The binder covers a largely helical surface of a MarR-type helix-turn-helix domain protein from Bacteroidota. Aromatic and aliphatic side chains make up much of this surface, with several charged residues and a few loop positions among them.

Target sequence: MPAINERSTFIEETGIFFESLGMTRMAGRILGFLMVTDKEMVSFDELTQVLQASKSSISTNVKSLILVKFIKPITAPGDRKTYYTLSHDISWSEIFNKRMHELNHLISIFNKALNLRTNKKDTPAQWLNNAMEFYEWVGNEFPNLMKKWEEHQRNKTV

Starting minibinder, 65 residues: DDDDDDKELAKIFRGFDKRMSKVQRFARENGGSEEGRESAVIRAMIIFTIYADKLKLFLRRRRRR

Structure prediction before any mutation:
Amino acid sequence: MPAINERSTFIEETGIFFESLGMTRMAGRILGFLMVTDKEMVSFDELTQVLQASKSSISTNVKSLILVKFIKPITAPGDRKTYYTLSHDISWSEIFNKRMHELNHLISIFNKALNLRTNKKDTPAQWLNNAMEFYEWVGNEFPNLMKKWEEHQRNKTV
Amino acid sequence: DDDDDDKELAKIFRGFDKRMSKVQRFARENGGSEEGRESAVIRAMIIFTIYADKLKLFLRRRRRR
């Protein structure tokens, strides 16, 4: 039974989903394909062929995905090709902790900017206050969420 | 070219603001439930992660080569 239509549909839906979060649709399609392929790793040329995309499009999007650590490059002895796979050995805790520090730094910058403004109620000041309030809430809630996940993993292991 | 760089930077910030504003609205509408709050927080962190890295990549390319 071909799952090809289901896989193609999943790839496109995944592309649309990650596009809604700020990636390109092609980057999301690459992720979607790597999630459903039976291959452990996929070459650059395979990505162009399967996704029917230009080399420049694949190159740009692969670089973006490596930067956010969603995929990683792999080389093999005796093979000069680079392959790509989902990042399997990444510490999500470390990635998110680094992002939390950056978020807190951004909040600090917004607070300093607001304090330097004479008019604290014009449109830019309102934007700063709204952004700070939201990002502070995210920063307070996200560690609680990660703690719940860590407790879940701990209980799972015995 | 500096003008093209300024347009690209503005596009990154507009994209970030648009997506974060949608999450803010979702949080206001759904923040009464634990599930709604957790969804908003996760989406916000993913969007922040993506756009922080877009900005870092843009800045590296602009410095060149």

All structures and binding outcomes described here come from computation, and none has been checked by experiment.

The binder uses two helices. The first lies against the target's Trp127, Phe134 and Tyr135. The second runs from the target's Lys148 and Trp137, past Leu21 and Arg99, to Leu67. Each step makes one or more replacements in the best design so far, and they are carried forward only if predicted binding improves.

Step 1 makes V23T/A44W/D53L, and predicted binding is much weaker. Beforehand, the binder's Val23 and Ala44 both rest on target Phe134, with Ala44 also touching Val138, while its Asp53 forms a salt bridge with target Arg99. The variant cannot be placed reliably on the target. Tryptophan may be too large for the space alanine fills, but the three effects cannot be separated.

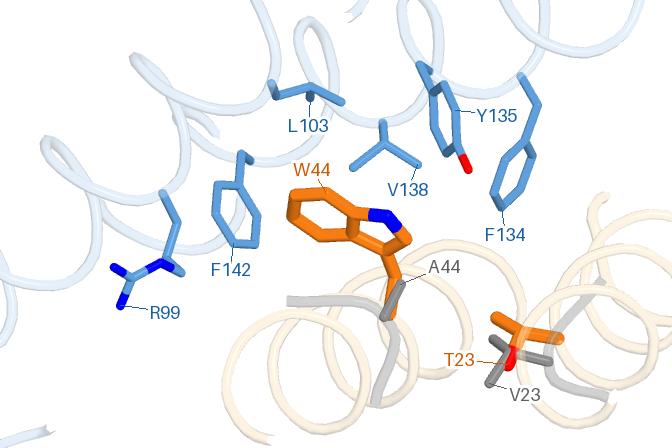
A44W and V23T near target Phe134, Tyr135 and Val138, with old side chains in gray, new ones in orange and target residues in blue. The close-ups each come from a single predicted structure, whose polar contacts are dashed; the discussion ignores those that don't recur across predictions.

In step 2, D17F is predicted to improve binding. Asp17, on the binder's first helix, hydrogen-bonds to target Trp127, whereas phenylalanine packs against both Trp127 and Phe110. A nonpolar ring probably suits this aromatic patch better than a carboxylate, which is costly to remove from water. The binder's Phe16 also gains contact with target Leu106, and its Gln24 gains a hydrogen bond to the backbone of target Asn130. D17F is kept.

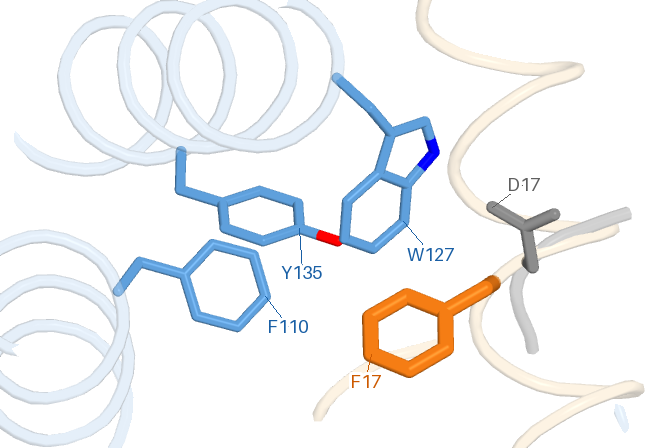
D17F with target Phe110, Trp127 and Tyr135.

With Q24W/A40S in step 3, computed binding goes down sharply. The binder's Gln24 had bonded to target Asn130 and leaned on Phe134, and its Ala40 had sat against target Trp137. No dependable bound arrangement emerges for the variant. Either added bulk at 24 or a hydroxyl at the nonpolar contact of 40 could be responsible.

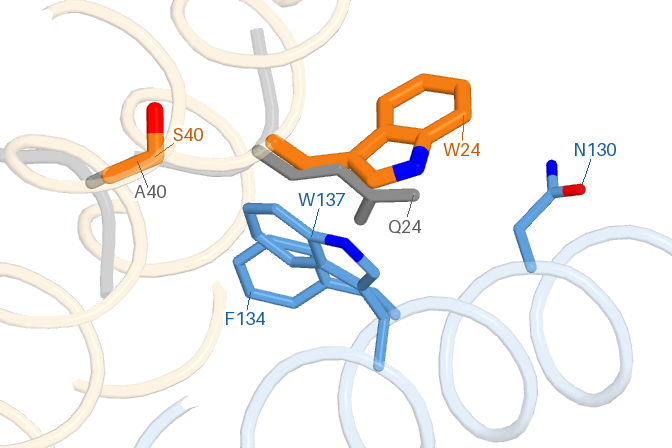
Q24W and A40S with target Asn130, Phe134 and Trp137.

Step 4, R19K, leaves predicted binding about the same. The binder's Arg19 hydrogen-bonds to the backbone of target Glu19 and Ser20 and touches Leu21 and Gly22. Lysine keeps the bond to Glu19 and lies against Ser20, so another long, positive donor seems adequate. With no gain, arginine stays.

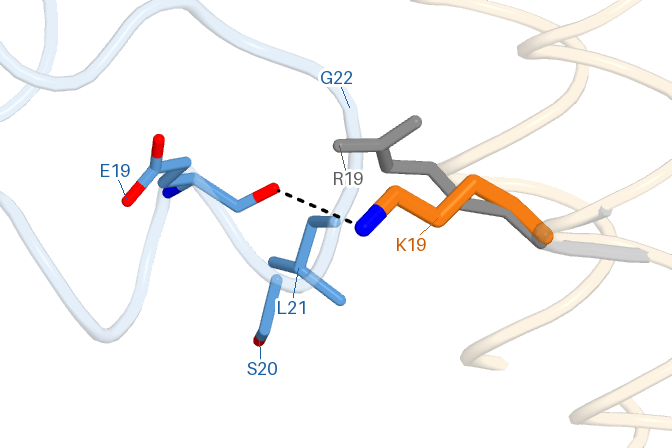
R19K with target Glu19, Ser20, Leu21 and Gly22.

Step 5 introduces K56D, and computed binding goes up. On the binder's second helix, Lys56 pairs with target Glu102 but sits near the positive Arg99. Aspartate reverses this, pairing with Arg99 and sitting near the negative Glu102. Each arrangement has an attraction and a repulsion, so the result suggests that Arg99 is the better partner from this position. K56D is carried forward.

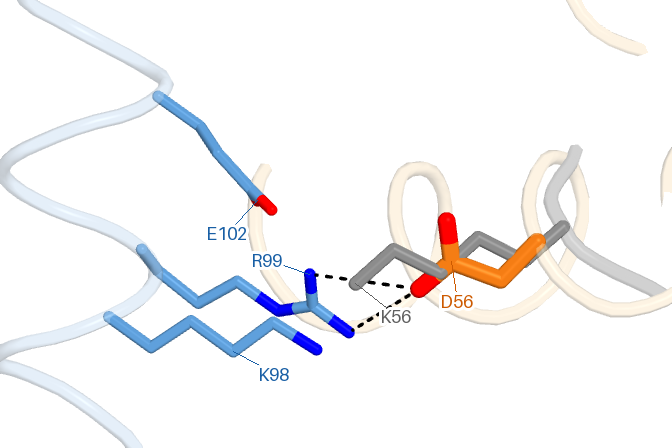
K56D with target Lys98, Arg99 and Glu102.

F17L/M45S, in step 6, is predicted to impair binding severely. Leucine at binder position 17 still touches target Trp127 but loses Phe110. Serine at 45 stays near target Met100 and Phe142 but loses the contact methionine made with Val138. Both replacements withdraw nonpolar surface from hydrophobic patches, and either may account for the loss.

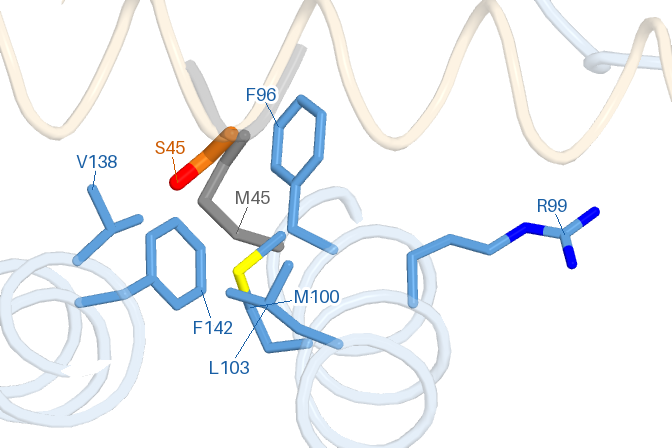
M45S among target Phe96, Met100, Val138 and Phe142.

Step 7 tries F16N/E34Q, and predicted binding is far weaker. The binder's Phe16 had packed against target Leu106 and Tyr135, while asparagine only grazes Tyr135. Neutral glutamine at 34 gives up the salt bridge to target Lys148, and the binder's Gln24 loses its backbone hydrogen bond. Packing and charge pairing disappear together, so their separate costs are unknown.

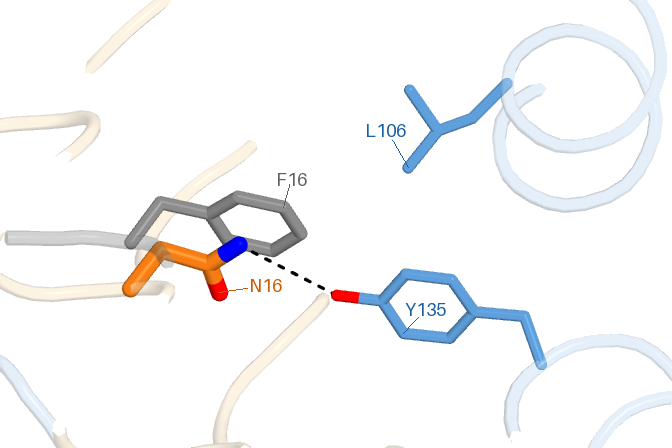
F16N with target Leu106 and Tyr135.

In step 8, Q24F sends computed binding steeply down. The binder's glutamine had combined a hydrogen bond to target Asn130 with packing on Phe134, and the variant has no reliable placement. Although a neighboring aromatic ring might seem to invite another, this position probably lacks room for a broad, rigid side chain.

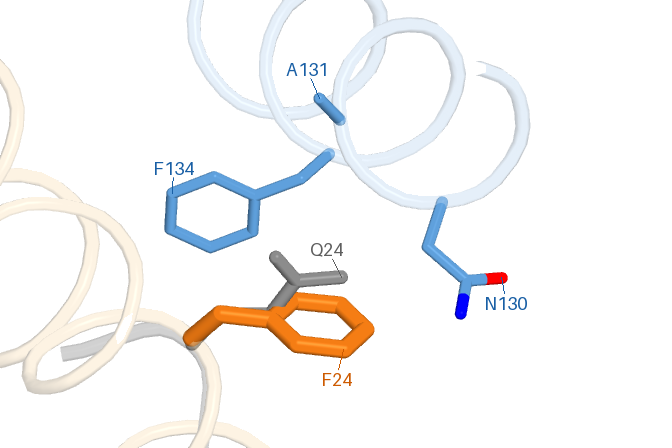
Q24F with target Asn130, Ala131 and Phe134.

Step 9 makes Q24F/K54H, and predicted binding is again much weaker. This time the model shows binder Phe24 against target Phe134, without the bond to Asn130. Histidine at 54 preserves the hydrogen bond that lysine made to the backbone of target Gly22. Given step 8, Q24F is the likely cause, and K54H does not compensate.

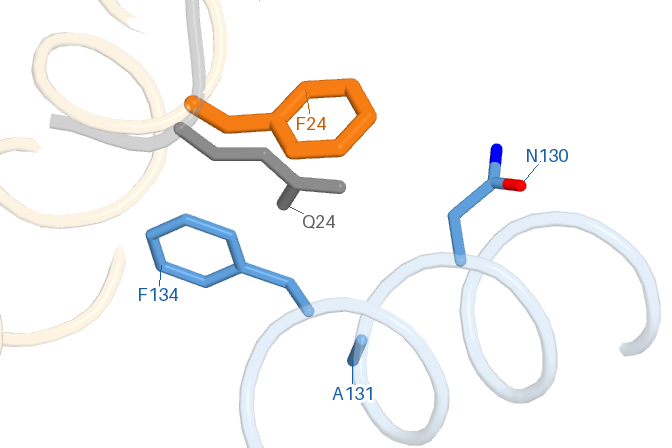
Q24F beside target Asn130, Ala131 and Phe134.

For E38A/F48M/A52R, in step 10, predicted binding is stronger. All three lie on the binder's second helix. Ala38 keeps contact with target Leu145 but gives up a salt bridge to Lys148. Methionine at 48 retains the packing on target Arg99 and Leu103 but no longer touches Glu102. Arginine at 52 lies along target Arg99, as alanine did, and adds a salt bridge to Glu102. That bridge may outweigh the repulsion between the arginines, though no replacement can be credited alone. All three are kept.

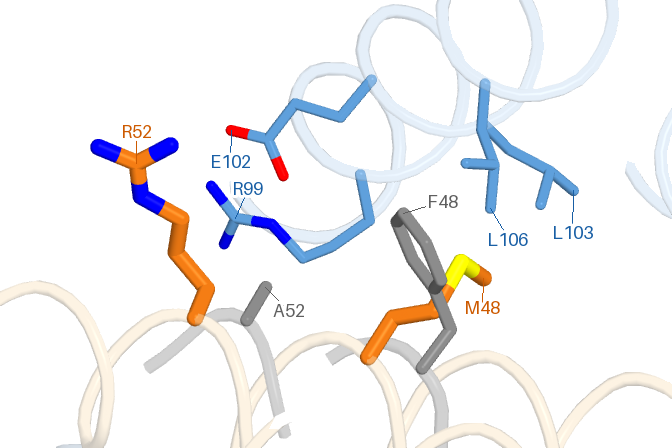
F48M and A52R with target Arg99, Glu102, Leu103 and Leu106.

Step 11, A40G, is predicted to impair binding greatly. The methyl group of the binder's Ala40 rests on target Trp137, and glycine makes no lasting contact. Glycine also favors helices much less than alanine does, so the cost may come from both lost packing and a less stable helix.

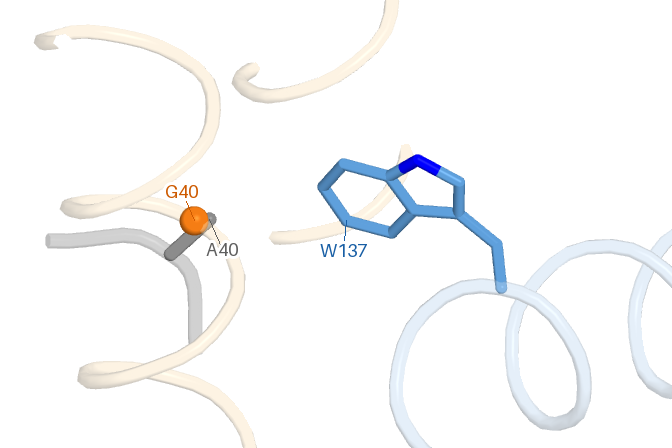
A40G with target Trp137.

With R37V/A40V/K54H in step 12, computed binding goes far down. Both new valines still touch target Trp137, with Val37 also reaching Glu141 and Val40 reaching Phe134. However, the binder's Ala27 and Val41 lose Trp137, and its His54 merely brushes target Ser64 instead of bonding to Gly22. Branched valines may disturb the fit around the tryptophan, but their effect is not isolated.

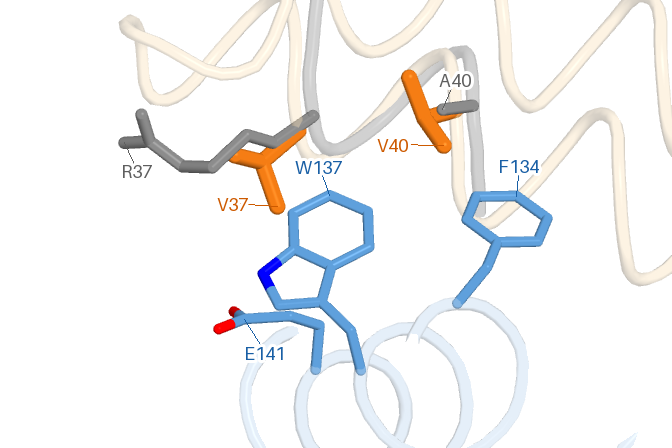
R37V and A40V with target Phe134, Trp137 and Glu141.

Step 13 makes V23A/D53A, and computed binding goes up. Alanine at binder position 23 keeps valine's contact with target Phe134. The binder's Asp53 by now has no salt bridge to target Arg99 and simply lies against Leu67 and Val68, as alanine also does. Removing an unpaired charge from this nonpolar patch plausibly helps. So may a closer overall fit, since the binder's Met20 gains target Phe134 and its Ile50 gains target Phe70. Both replacements are carried forward.

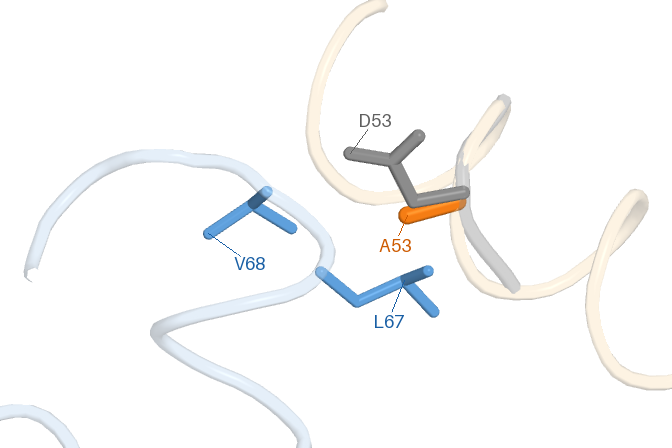
D53A with target Leu67 and Val68.

After A44G in step 14, predicted binding is much weaker. The binder's Ala44 fits against target Phe134 and Val138. Glycine loses this packing and shows a backbone hydrogen bond to target Tyr135 instead, while the binder's Gln24 loses a bond to Asn130. As at position 40, a methyl group appears valuable for filling space, supporting the helix or both.

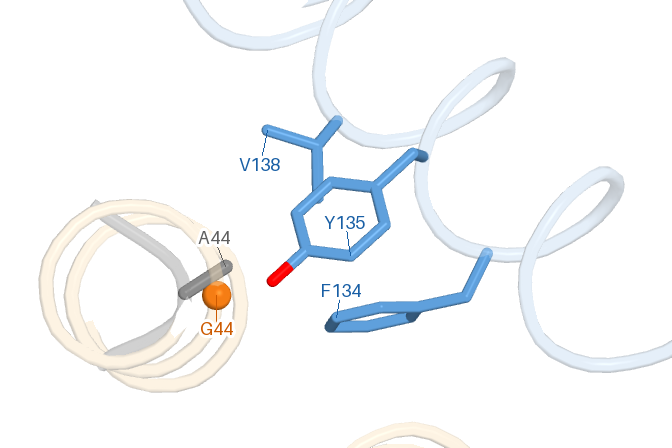
A44G with target Phe134, Tyr135 and Val138.

In step 15, F17D/R43M/M48F is predicted to impair binding. Aspartate at binder position 17 hydrogen-bonds to target Trp127 but loses Phe110, and methionine at 43 loses arginine's contact with target Leu21. Phenylalanine at 48 touches target Glu102 again. The decline agrees with the preference for phenylalanine seen in step 2, though the other replacements may contribute.

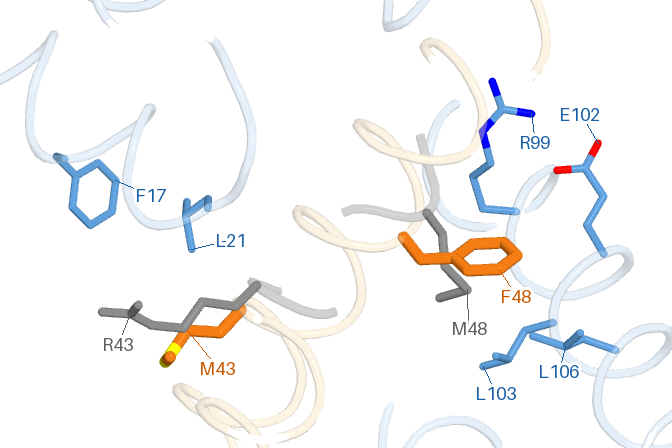
M48F and R43M with the target's Phe17, Leu21, Arg99, Glu102 and Leu103.

Step 16 introduces Q24E, and computed binding holds about level. Glutamate still packs on target Phe134 but lacks glutamine's hydrogen bonds to Asn130. Those bonds therefore seem dispensable, which supports size and shape as the difficulty with aromatic residues here. The binder retains Gln24.

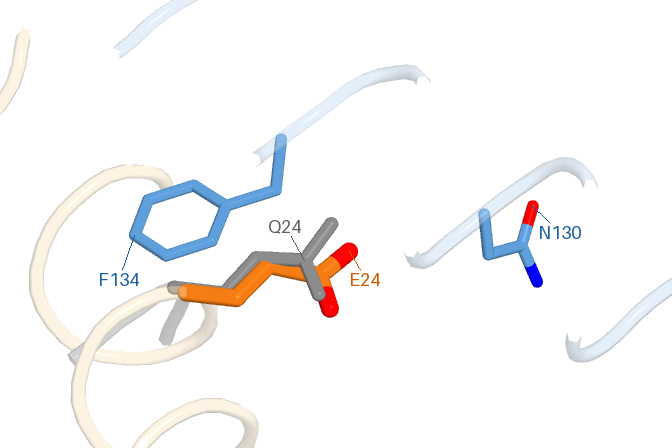
Q24E with target Asn130 and Phe134.

I50L, in step 17, makes little difference to predicted binding. Like isoleucine, leucine covers target Leu21, Gly22, Met23 and Phe70. It also reaches target Val68, but the binder's Ala53 loses that same contact. The patch appears to accept either aliphatic shape, and Ile50 stays.

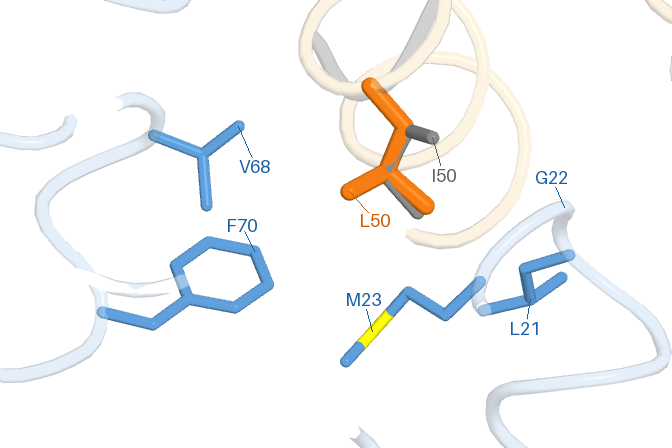
I50L with target Leu21, Gly22, Met23, Val68 and Phe70.

Step 18 tries R52W, and predicted binding is weaker. Tryptophan lies against target Glu102 but cannot form arginine's salt bridge, and it loses the packing on Arg99. Relief from the nearby positive charge apparently does not repay these losses, so the binder keeps Arg52.

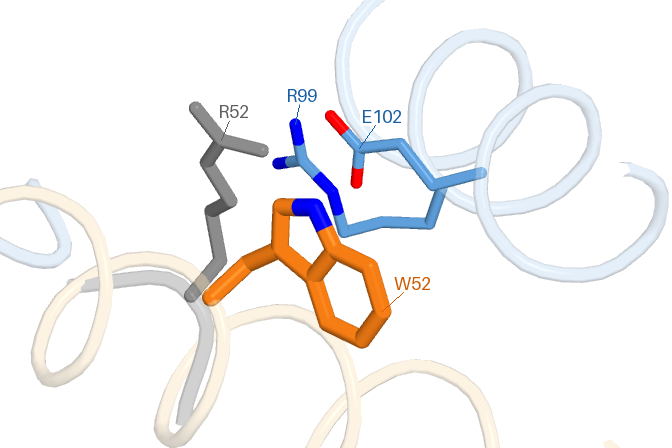
R52W with target Arg99 and Glu102.

With A23L/I50Q/A53V in step 19, computed binding goes down markedly. The binder's Leu23 still touches target Phe134, and its Val53 meets target Ser64 and Leu67 in place of Leu67 and Val68. Glutamine at 50 loses target Leu21 and Phe70 and only skims Gly22 and Met23. The binder's Arg19 and Gln24 also lose hydrogen bonds. A polar group on this nonpolar patch is a likely cause, although added bulk at 23 and 53 may matter too.

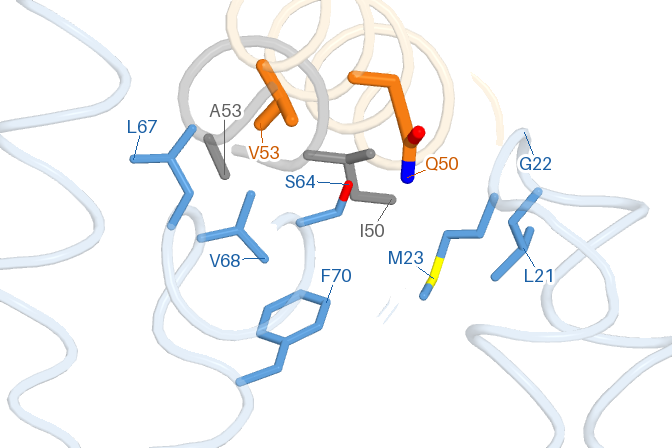
I50Q and A53V with target Leu21, Met23, Ser64, Leu67, Val68 and Phe70.

The best design overall is the one from step 13, carrying D17F/V23A/E38A/F48M/A52R/D53A/K56D. Its predicted binding is much stronger than that of the starting design, and its interface is modelled with confidence.

Final sequence: DDDDDDKELAKIFRGFFKRMSKAQRFARENGGSEEGRASAVIRAMIIMTIYRAKLDLFLRRRRRR

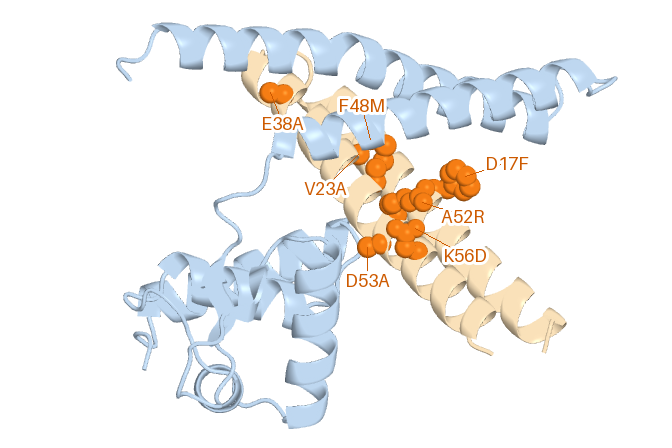
The whole final complex, with the target in pale blue, the binder in pale orange and side chains that differ from the start as orange spheres.

The predictions favor a binder that covers this target's hydrophobic patches with nonpolar side chains of suitable size. The clearest preferences are phenylalanine at 17, against target Phe110 and Trp127, and alanine at 40 and 44, against target Trp137, Phe134 and Val138. Isoleucine or leucine suits 50, beside target Leu21 and Met23. Combined replacements give less direct support to phenylalanine at 16, methionine at 45 and alanine at 23 and 53.

Among the binder's polar positions, the predictions favor arginine at 52 to pair with target Glu102, and accept arginine or lysine at 19 and glutamine or glutamate at 24. Aspartate is preferred to lysine at 56, although it has no steady target contact in the final model. The changes they most clearly disfavor are glycine at 40 or 44, an aromatic ring at 24 and tryptophan at 52. Polar side chains at 16, 17, 45 or 50, and extra bulk at 40 or 44, are probably also best avoided.